Editing a nanobody against an HTH hxlR-type domain-containing protein

The target, an HTH hxlR-type domain-containing protein from Pseudomonadota: MPVSPIAPLSQMMAEYSDPSQCPVRNVLDQLGDKWSVLIISALAHRPYRFGELKREISDISQRMLTQTLRDLQADGLIERTVFPTTPPSVEYKLSPMGHSFLVPLSAMVDWAFEHFPAIREARQEFAKAA

The starting binder, a 126-residue nanobody: QVQLVESGGGLVQAGGSLRLSCAVSGRTSGIGAVGWFRQAPGKEREFVAGINLKDGITYVADSAKGRFTISRDNAKNSVYLQMDSLKPEDTALYYCAAIRLGLGADHWEAEIFRYWGQGTQVTVSS

Co-folded model of the target and the binder:
């Protein structure tokens, strides 16, 4: 019988004796990356072309943007559409699964805005002791 | 913490107008979108109108197009819903909601919004 309606993360991780099969590890490998988060945040606004994403996330390299978009598409979080224009145009947008991620993403963004002042203070305090 | 306080609701005759206000206070840095939602008795909460604060673009639900206008006053940290040509079917509890993401046309769904006001009642008599 289940003994708790709330399963802690450690209990869930014990159920996946092969770490490569752990859903949390797999999702965090993709979505714990700042580039994935920034790309998904931009796509919440509208579909983007590659160059538009590159300009919006000015510190990402072209190689990193290419790889991150490929990985997000492979996970089914974004969709790539080729339009038959001259020359062909390519747009990226959130898939339905990618859209559903906006719920936890908005919570994480909100947490960051709420706590970054305290994090900055803690960093300053740690640097004094160093 | 972001706080939203709605005002301007009330009883109005069909064909009349109301202007709802949403005062946004607290840690407002990074708020990217503000929207109005409504819930009539026995119905689910539905999108009415929204504004993307990054680009100022507004979005209005089909049921309200041509009658409702959303606007903002950055100096007062406020968002307004001007409701004209009101109908009895507009009777509902109206909520202001906010999120720290910019939203486009396709993502105005209540479940992604993090901050909600307590609502202001709008009643349109026939």
């Amino acid at each position: 019988m289940p003994v708790s309606p709330i399963a802690p993360l450690s209990q869930m991780m014990a159920e996946y004796s092969d770490p490569s099969q752990c859903p949390v590890r797999n999702v965090l490998d993709q979505l714990g990356d700042k580039w994935s988060v920034l790309i998904i945040s931009a796509l919440a606004h509208r579909p983007y072309r590659f160059g538009e994403l590159k300009r919006e996330i000015s510190d990402i390299s072209q190689r990193m943007l290419t790889q991150t978009l490929r990985d997000l598409q492979a996970d089914g979080l974004i969709e790539r559409t080729v339009f038959p224009t001259t020359p062909p145009s390519v747009e990226y947008k959130l898939s339905p699964m990618g859209h559903s991620f906006l719920v936890p993403l908005s919570a994480m963004v909100d947490w960051a805005f709420e706590h970054f002042p305290a994090i900055r203070e803690a960093r300053q305090e740690f640097a004094k002791a160093a | 913490q972001v706080q939203l306080v709605e005002s301007g609701g009330g009883l109005v005759q069909a064909g009349g107008s109301l202007r709802l206000s949403c005062a946004v206070s607290g840690r407002t840095s990074g708020i990217g979108a503000v929207g109005w939602f409504r819930q009539a008795p026995g119905k689910e909460r539905e999108f009415v109108a929204g504004i993307n604060l990054k680009d100022g673009i507004t979005y209005v639900a089909d049921s309200a197009k041509g009658r409702f206008t959303i606007s903002r006053d950055n100096a007062k940290n406020s968002v307004y819903l001007q409701m004209d040509s009101l109908k009895p079917e507009d009777t509902a509890l109206y909520y202001c909601a906010a999120i720290r993401l910019g939203l486009g046309a396709d993502h105005w769904e209540a479940e992604i919004f993090r901050y909600w006001g307590q609502g202001t009642q709008v009643t349109v008599s026939s």

The site is mostly helical. It includes target Ser41, Ala44 and His45, along with a stretch from His99 to Pro117 that offers nonpolar side chains and the acidic Asp110 and Glu114. Numbering is sequential along each chain and follows no antibody scheme. Every structure and binding outcome here is computed, and none is measured. Each round edits the incumbent, the best design so far.

Round 1. Binder Tyr115, in the CDR3 loop, rests against target Asp110 and hydrogen-bonds to it. What's the verdict on Tyr115 to Gly?

Prediction: unfavourable, with weaker binding, so the starting design stays. The variant cannot be placed reliably on the target. Glycine removes the side chain and may also loosen the base of the loop.

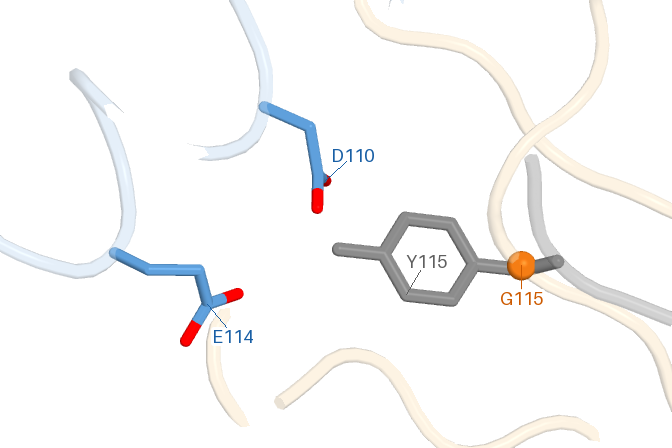
Tyr115 to Gly beside target Asp110 and Glu114, with the old side chain in gray, the new in orange and target residues in blue. Only one of the repeated predictions is pictured each time, with dashes for its possible hydrogen bonds; only those that persist from model to model count as bonds in the text.

Round 2. Binder Arg100, in CDR3, forms salt bridges with target Asp110 and Glu114 and lies against Val109 and Phe113. Is Arg100 to Ile affinity-enhancing, affinity-reducing or neutral?

Prediction: affinity-reducing, and the edit is dropped. No dependable complex emerges. The likely cost is the positive charge, since isoleucine cannot pair with the target's acids.

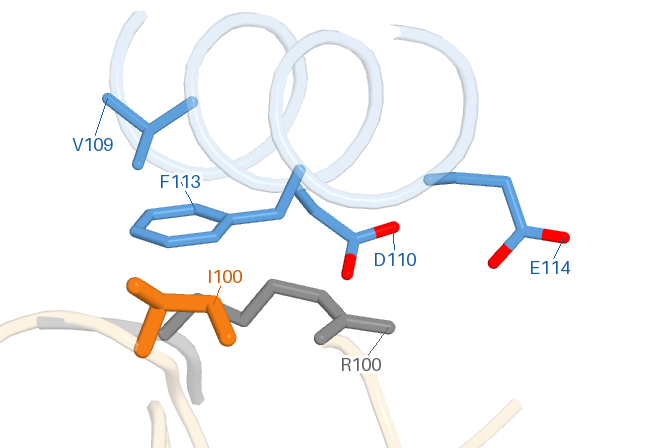
Arg100 to Ile, with target Val109, Asp110, Phe113 and Glu114.

Round 3. Binder Gly102, in CDR3, only grazes target Ala44 and His45. Does Gly102 to Ala make a better, worse or equivalent binder?

Prediction: a better binder, which becomes the incumbent. Ala102 sits against target His45, and their backbones share a hydrogen bond. The methyl group probably adds packing while steadying the loop in a shape suited to that bond.

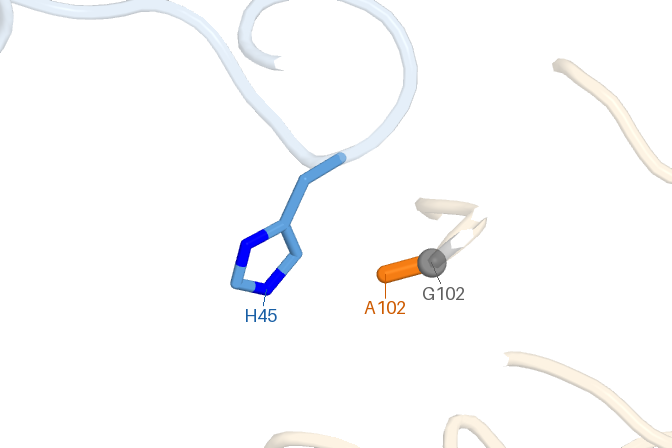
Gly102 to Ala, with target His45.

Round 4. Binder Gly30, in CDR1, makes glancing contact with target Phe113. What's the verdict on Gly30 to Leu?

Prediction: unfavourable, and Gly30 stays. The bound arrangement is too uncertain to show why. There may be no room for leucine, or the loop may need glycine's backbone freedom.

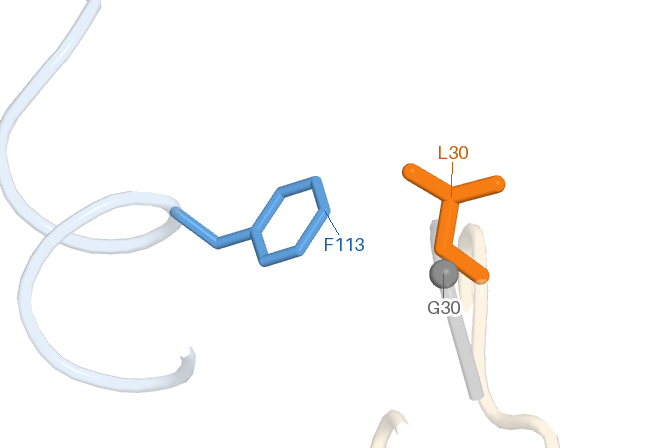
Gly30 to Leu, with target Phe113.

Round 5. In the incumbent, CDR1's Arg27 brushes target Phe113 and Pro117, while binder Tyr115 still packs and hydrogen-bonds with target Asp110. Do Arg27 to Met and Tyr115 to Gln together enhance affinity, reduce it or leave it alone?

Prediction: about neutral, so neither is kept. Met27 lightly touches target Phe113, and Gln115 preserves the hydrogen bond to Asp110. This suggests that another polar side chain can stand in for the tyrosine, though the two edits could offset each other.

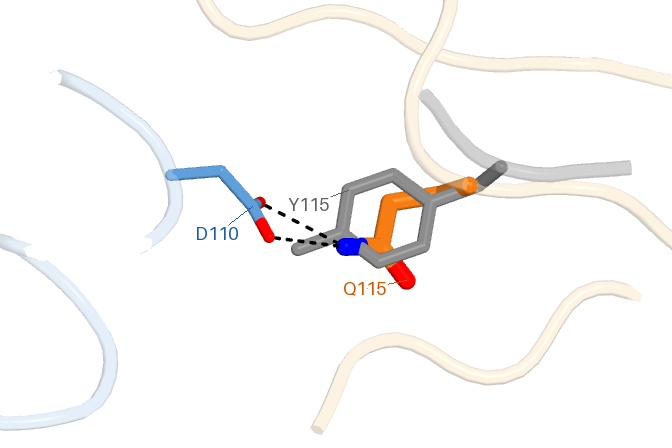
Tyr115 to Gln, with target Asp110.

Round 6. Binder Leu101, in CDR3, nestles against target Ser41 and Ser106. Is the Leu101 to Ala variant better, worse or equivalent?

Prediction: a far worse binder, with no trustworthy placement, and the incumbent stands. Leucine seems to fill a space between two helical segments that alanine is too short to span.

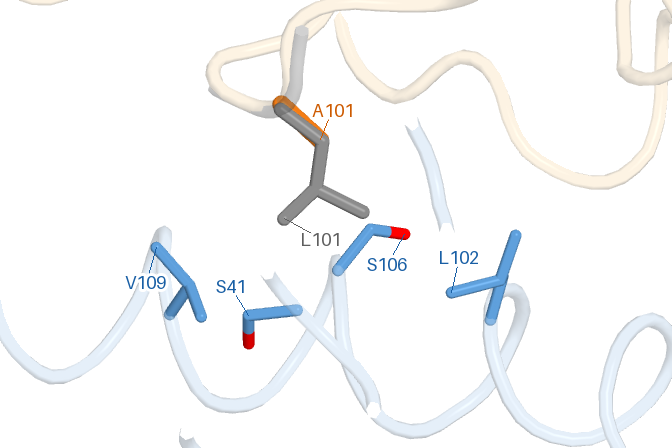
Leu101 to Ala, with target Ser41, Leu102, Ser106 and Val109.

Round 7. Binder Leu101 again starts against target Ser41 and Ser106, and binder Tyr115 against target Asp110. What's the verdict on Leu101 to Met with Tyr115 to Thr?

Prediction: neutral, with binding about unchanged, so the incumbent remains. Met101 leans on target Leu105 and Ser106, Thr115 hardly reaches Asp110, and binder Asn52 loses a hydrogen bond to target His45. A flexible nonpolar chain apparently substitutes for leucine. The hydrogen bond from position 115 looks dispensable here, so glycine's earlier cost may owe more to flexibility.

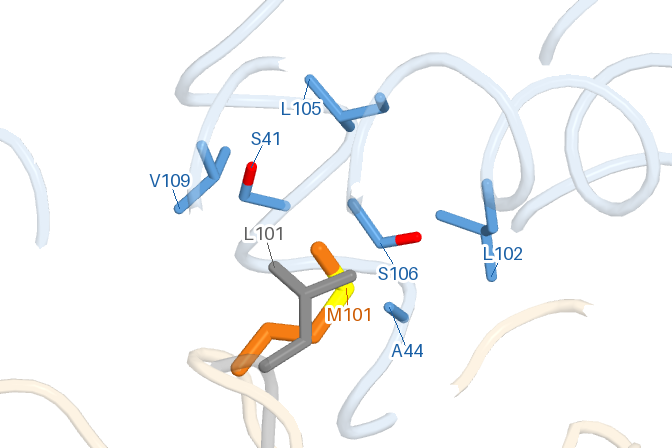
Leu101 to Met, with target Ser41, Ala44, Leu102, Leu105, Ser106 and Val109.

Round 8. Binder Ile99, early in CDR3, presses on target Ser106. Would you class Ile99 to Val as affinity-enhancing, affinity-reducing or neutral?

Prediction: affinity-enhancing, and Val99 is carried forward. It scarcely meets target Ser106, so added contact does not explain the gain. Perhaps the shorter branch lets neighbouring residues settle more comfortably.

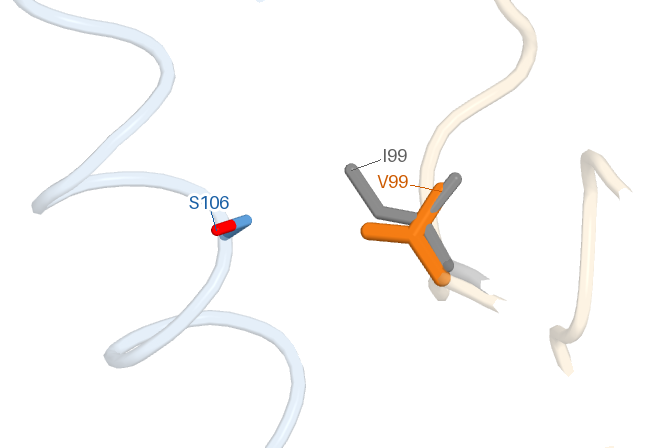
Ile99 to Val, with target Ser106.

Round 9. In CDR3, binder His107 lies against target Ala44, Leu94, His99 and Leu102, and binder Glu109 against target His99. Both hydrogen-bond to that histidine. Do His107 to Tyr and Glu109 to Asp give a better, worse or equivalent binder?

Prediction: a better binder, and both edits join the incumbent. Tyr107 keeps the same packing partners without the hydrogen bond, while Asp109 keeps its hydrogen bond but gives up its packing. The larger ring may cover this largely nonpolar patch more fully, but neither edit can be credited alone.

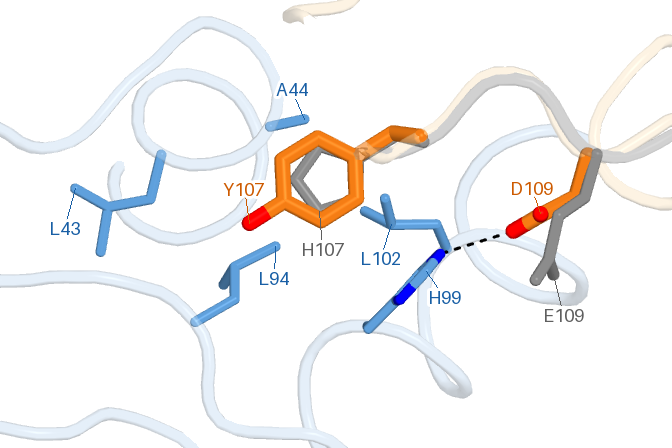
His107 to Tyr and Glu109 to Asp, with target Leu43, Ala44, Leu94, His99 and Leu102.

Round 10. Binder Gly32, in CDR1, has no consistent target contact, and binder Asp106, in CDR3, only skims target His99. What's the verdict on Gly32 to Ala with Asp106 to Gly?

Prediction: favourable, with improved binding, so both are kept. Neither position gains a contact, and binder Lys54 loses its salt bridge to target Glu56. The contacts leave this result unexplained, although a change in preferred loop shape is possible.

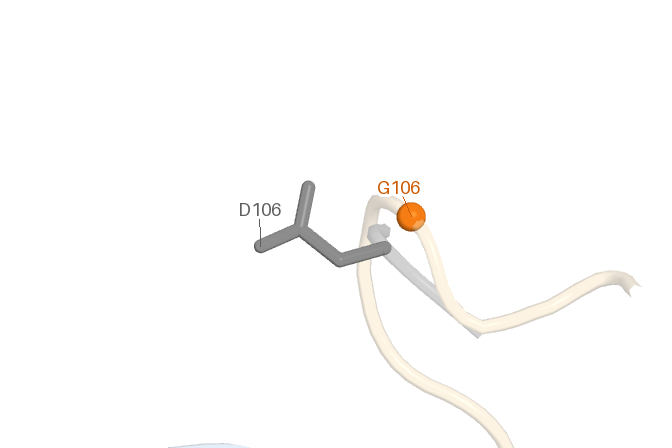
Asp106 to Gly, with no target residue near enough to draw.

Round 11. Binder Leu101 meets target Ser41 and Ser106, while binder Tyr107 covers target Ala44, Leu94, His99 and Leu102. Is Leu101 to Tyr with Tyr107 to Trp affinity-enhancing, affinity-reducing or neutral?

Prediction: strongly affinity-reducing, and both are discarded. The modelled binder finds no convincing seat. Each edit adds rigid bulk where packing already exists, so crowding is plausible, but either could be responsible.

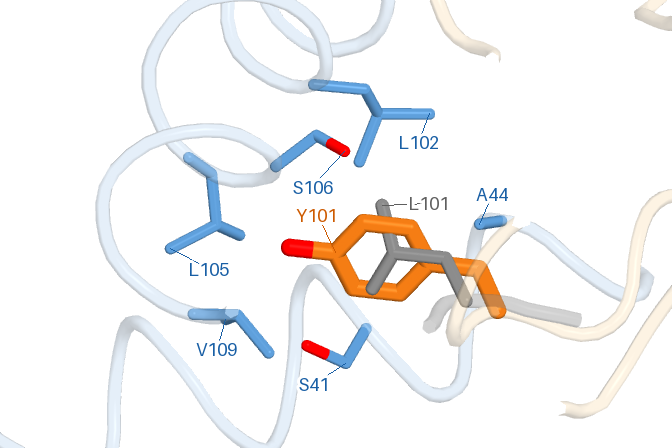
Leu101 to Tyr, with target Ser41, Ala44, Leu102, Leu105, Ser106 and Val109.

Round 12. Binder Tyr107 occupies that same patch, and CDR3's Glu111 rests on target Val103. Do Tyr107 to Thr and Glu111 to Trp make a better, worse or equivalent binder?

Prediction: a far worse binder, so the incumbent holds. Thr107 hydrogen-bonds to the backbone of target Ala44 and still meets His99 and Leu102, but no longer packs with Ala44 or Leu94. Trp111 lies on target Val103, which binder Ile112 lets go, and the backbone of binder Gly106 gains a hydrogen bond to target His99. The new polar contacts apparently cannot repay the lost packing, though the edits' effects are not separable.

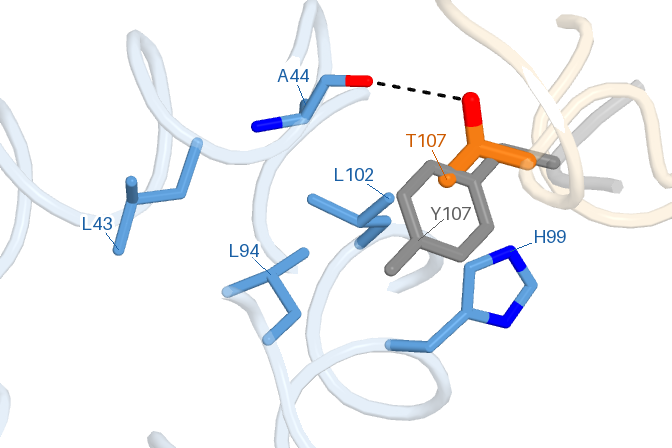
Tyr107 to Thr, with target Leu43, Ala44, Leu94, His99 and Leu102.

Round 13. Binder Gly104, in CDR3, hydrogen-bonds backbone to backbone with target Ala44 and His45, beside the patch under binder Tyr107. What's the verdict on Gly104 to His with Tyr107 to Gly?

Prediction: very unfavourable, with much weaker binding, and neither is kept. His104 retains the bond to target Ala44, loses the one to His45, and lies against His45 and Arg46. Gly107 merely brushes target His99. Binder Lys54 regains its salt bridge and binder Leu101 reaches target Leu102. Losing the aromatic ring is a likely cause, and disturbed backbone pairing may contribute.

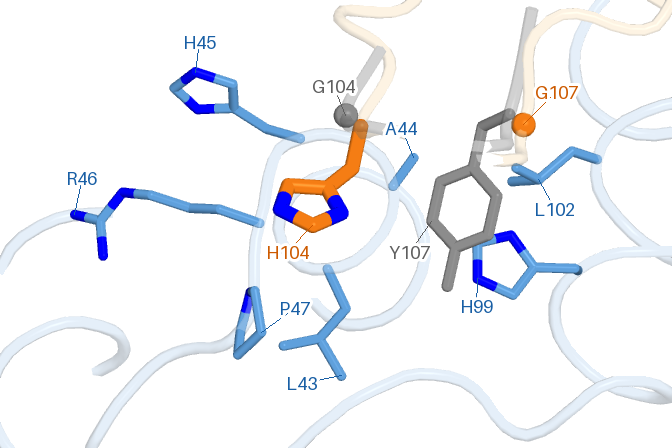
Gly104 to His and Tyr107 to Gly, with target Leu43, Ala44, His45, Arg46, Pro47, His99 and Leu102.

Round 14. Binder Val99 just grazes target Ser106, and binder Asp109 hydrogen-bonds to target His99. Is Val99 to Ile with Asp109 to Phe affinity-enhancing, affinity-reducing or neutral?

Prediction: strongly affinity-reducing, leaving the incumbent in place. Ile99 presses on target Ser106 again, and Phe109 contacts His99 without a hydrogen bond. Binder Tyr107 loses its packing with target Leu102, as does binder Glu111 with target Val103. Undoing round 8 probably costs something, and phenylalanine may add to that by removing a polar contact and shifting the loop.

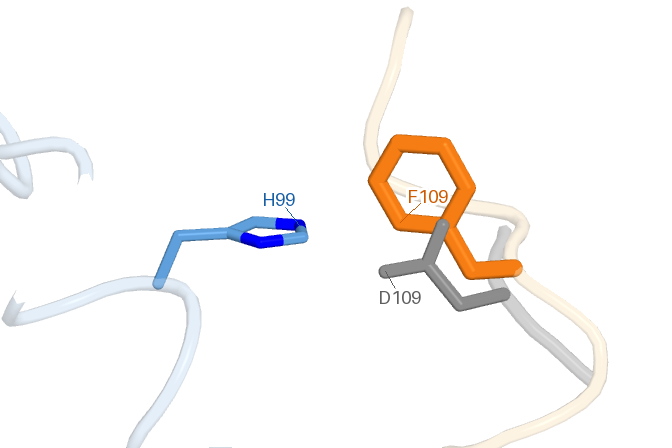
Asp109 to Phe, with target His99.

Round 15. Binder Arg100 still bridges to target Asp110 and Glu114 and lies along Phe113. In this incumbent, does Arg100 to Ile give a better, worse or equivalent binder?

Prediction: a far worse binder, with no reliable bound structure, so Arg100 stays. Gains elsewhere do not appear to replace its charge pairing.

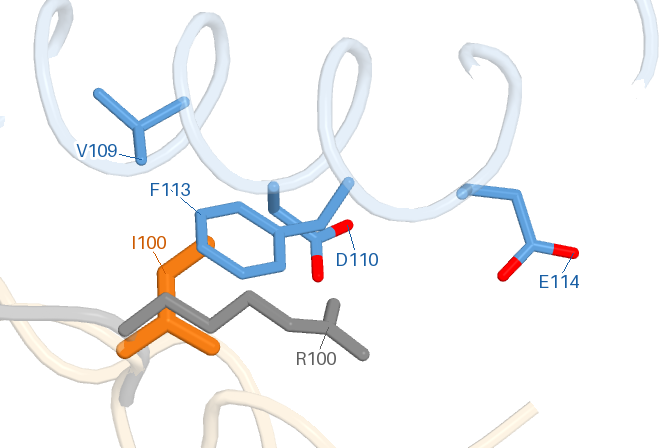
Arg100 to Ile, with target Val109, Asp110, Phe113 and Glu114.

The best design overall is the incumbent from round 10: QVQLVESGGGLVQAGGSLRLSCAVSGRTSGIAAVGWFRQAPGKEREFVAGINLKDGITYVADSAKGRFTISRDNAKNSVYLQMDSLKPEDTALYYCAAVRLALGAGYWDAEIFRYWGQGTQVTVSS

It carries Gly32 to Ala, Ile99 to Val, Gly102 to Ala, Asp106 to Gly, His107 to Tyr and Glu109 to Asp. It is predicted to bind far better than the start, and its interface is modelled with confidence.

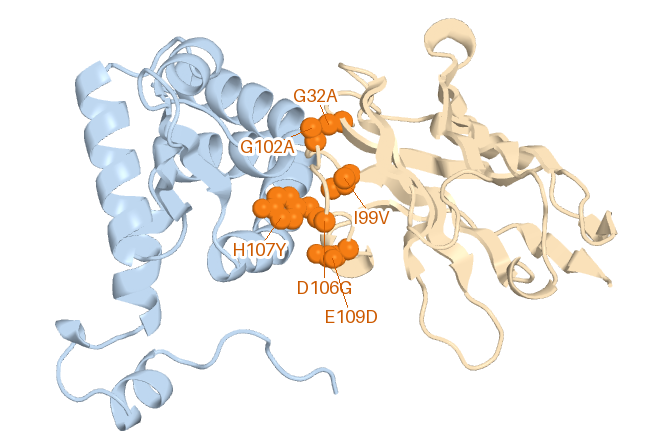
The final complex, with the target pale blue, the binder pale orange and side chains that differ from the start as orange spheres.

The predictions favour a binder whose CDR3 carries the interface. At binder position 100, they favour arginine facing target Asp110 and Glu114. At 101, they favour a medium-sized nonpolar chain such as leucine, with methionine apparently tolerated. Small residues, Ala102 and Gly104, suit backbone pairing with target Ala44 and His45. Binder Tyr107 on the patch around target Leu94 and Leu102 does well together with Asp109 bonded to target His99, and valine is preferred to isoleucine at binder 99. Binder Glu111, Ile112, Arg114 and Tyr115 continue the contact along the target helix, with 115 accepting glutamine or threonine in the pairs tried.

The predictions disfavour isoleucine at binder 100, alanine at 101, leucine at 30 and glycine at 115. On the less certain evidence of paired edits, they also caution against shrinking 107, enlarging 104, or putting bulkier aromatic side chains at 101, 107, 109 or 111.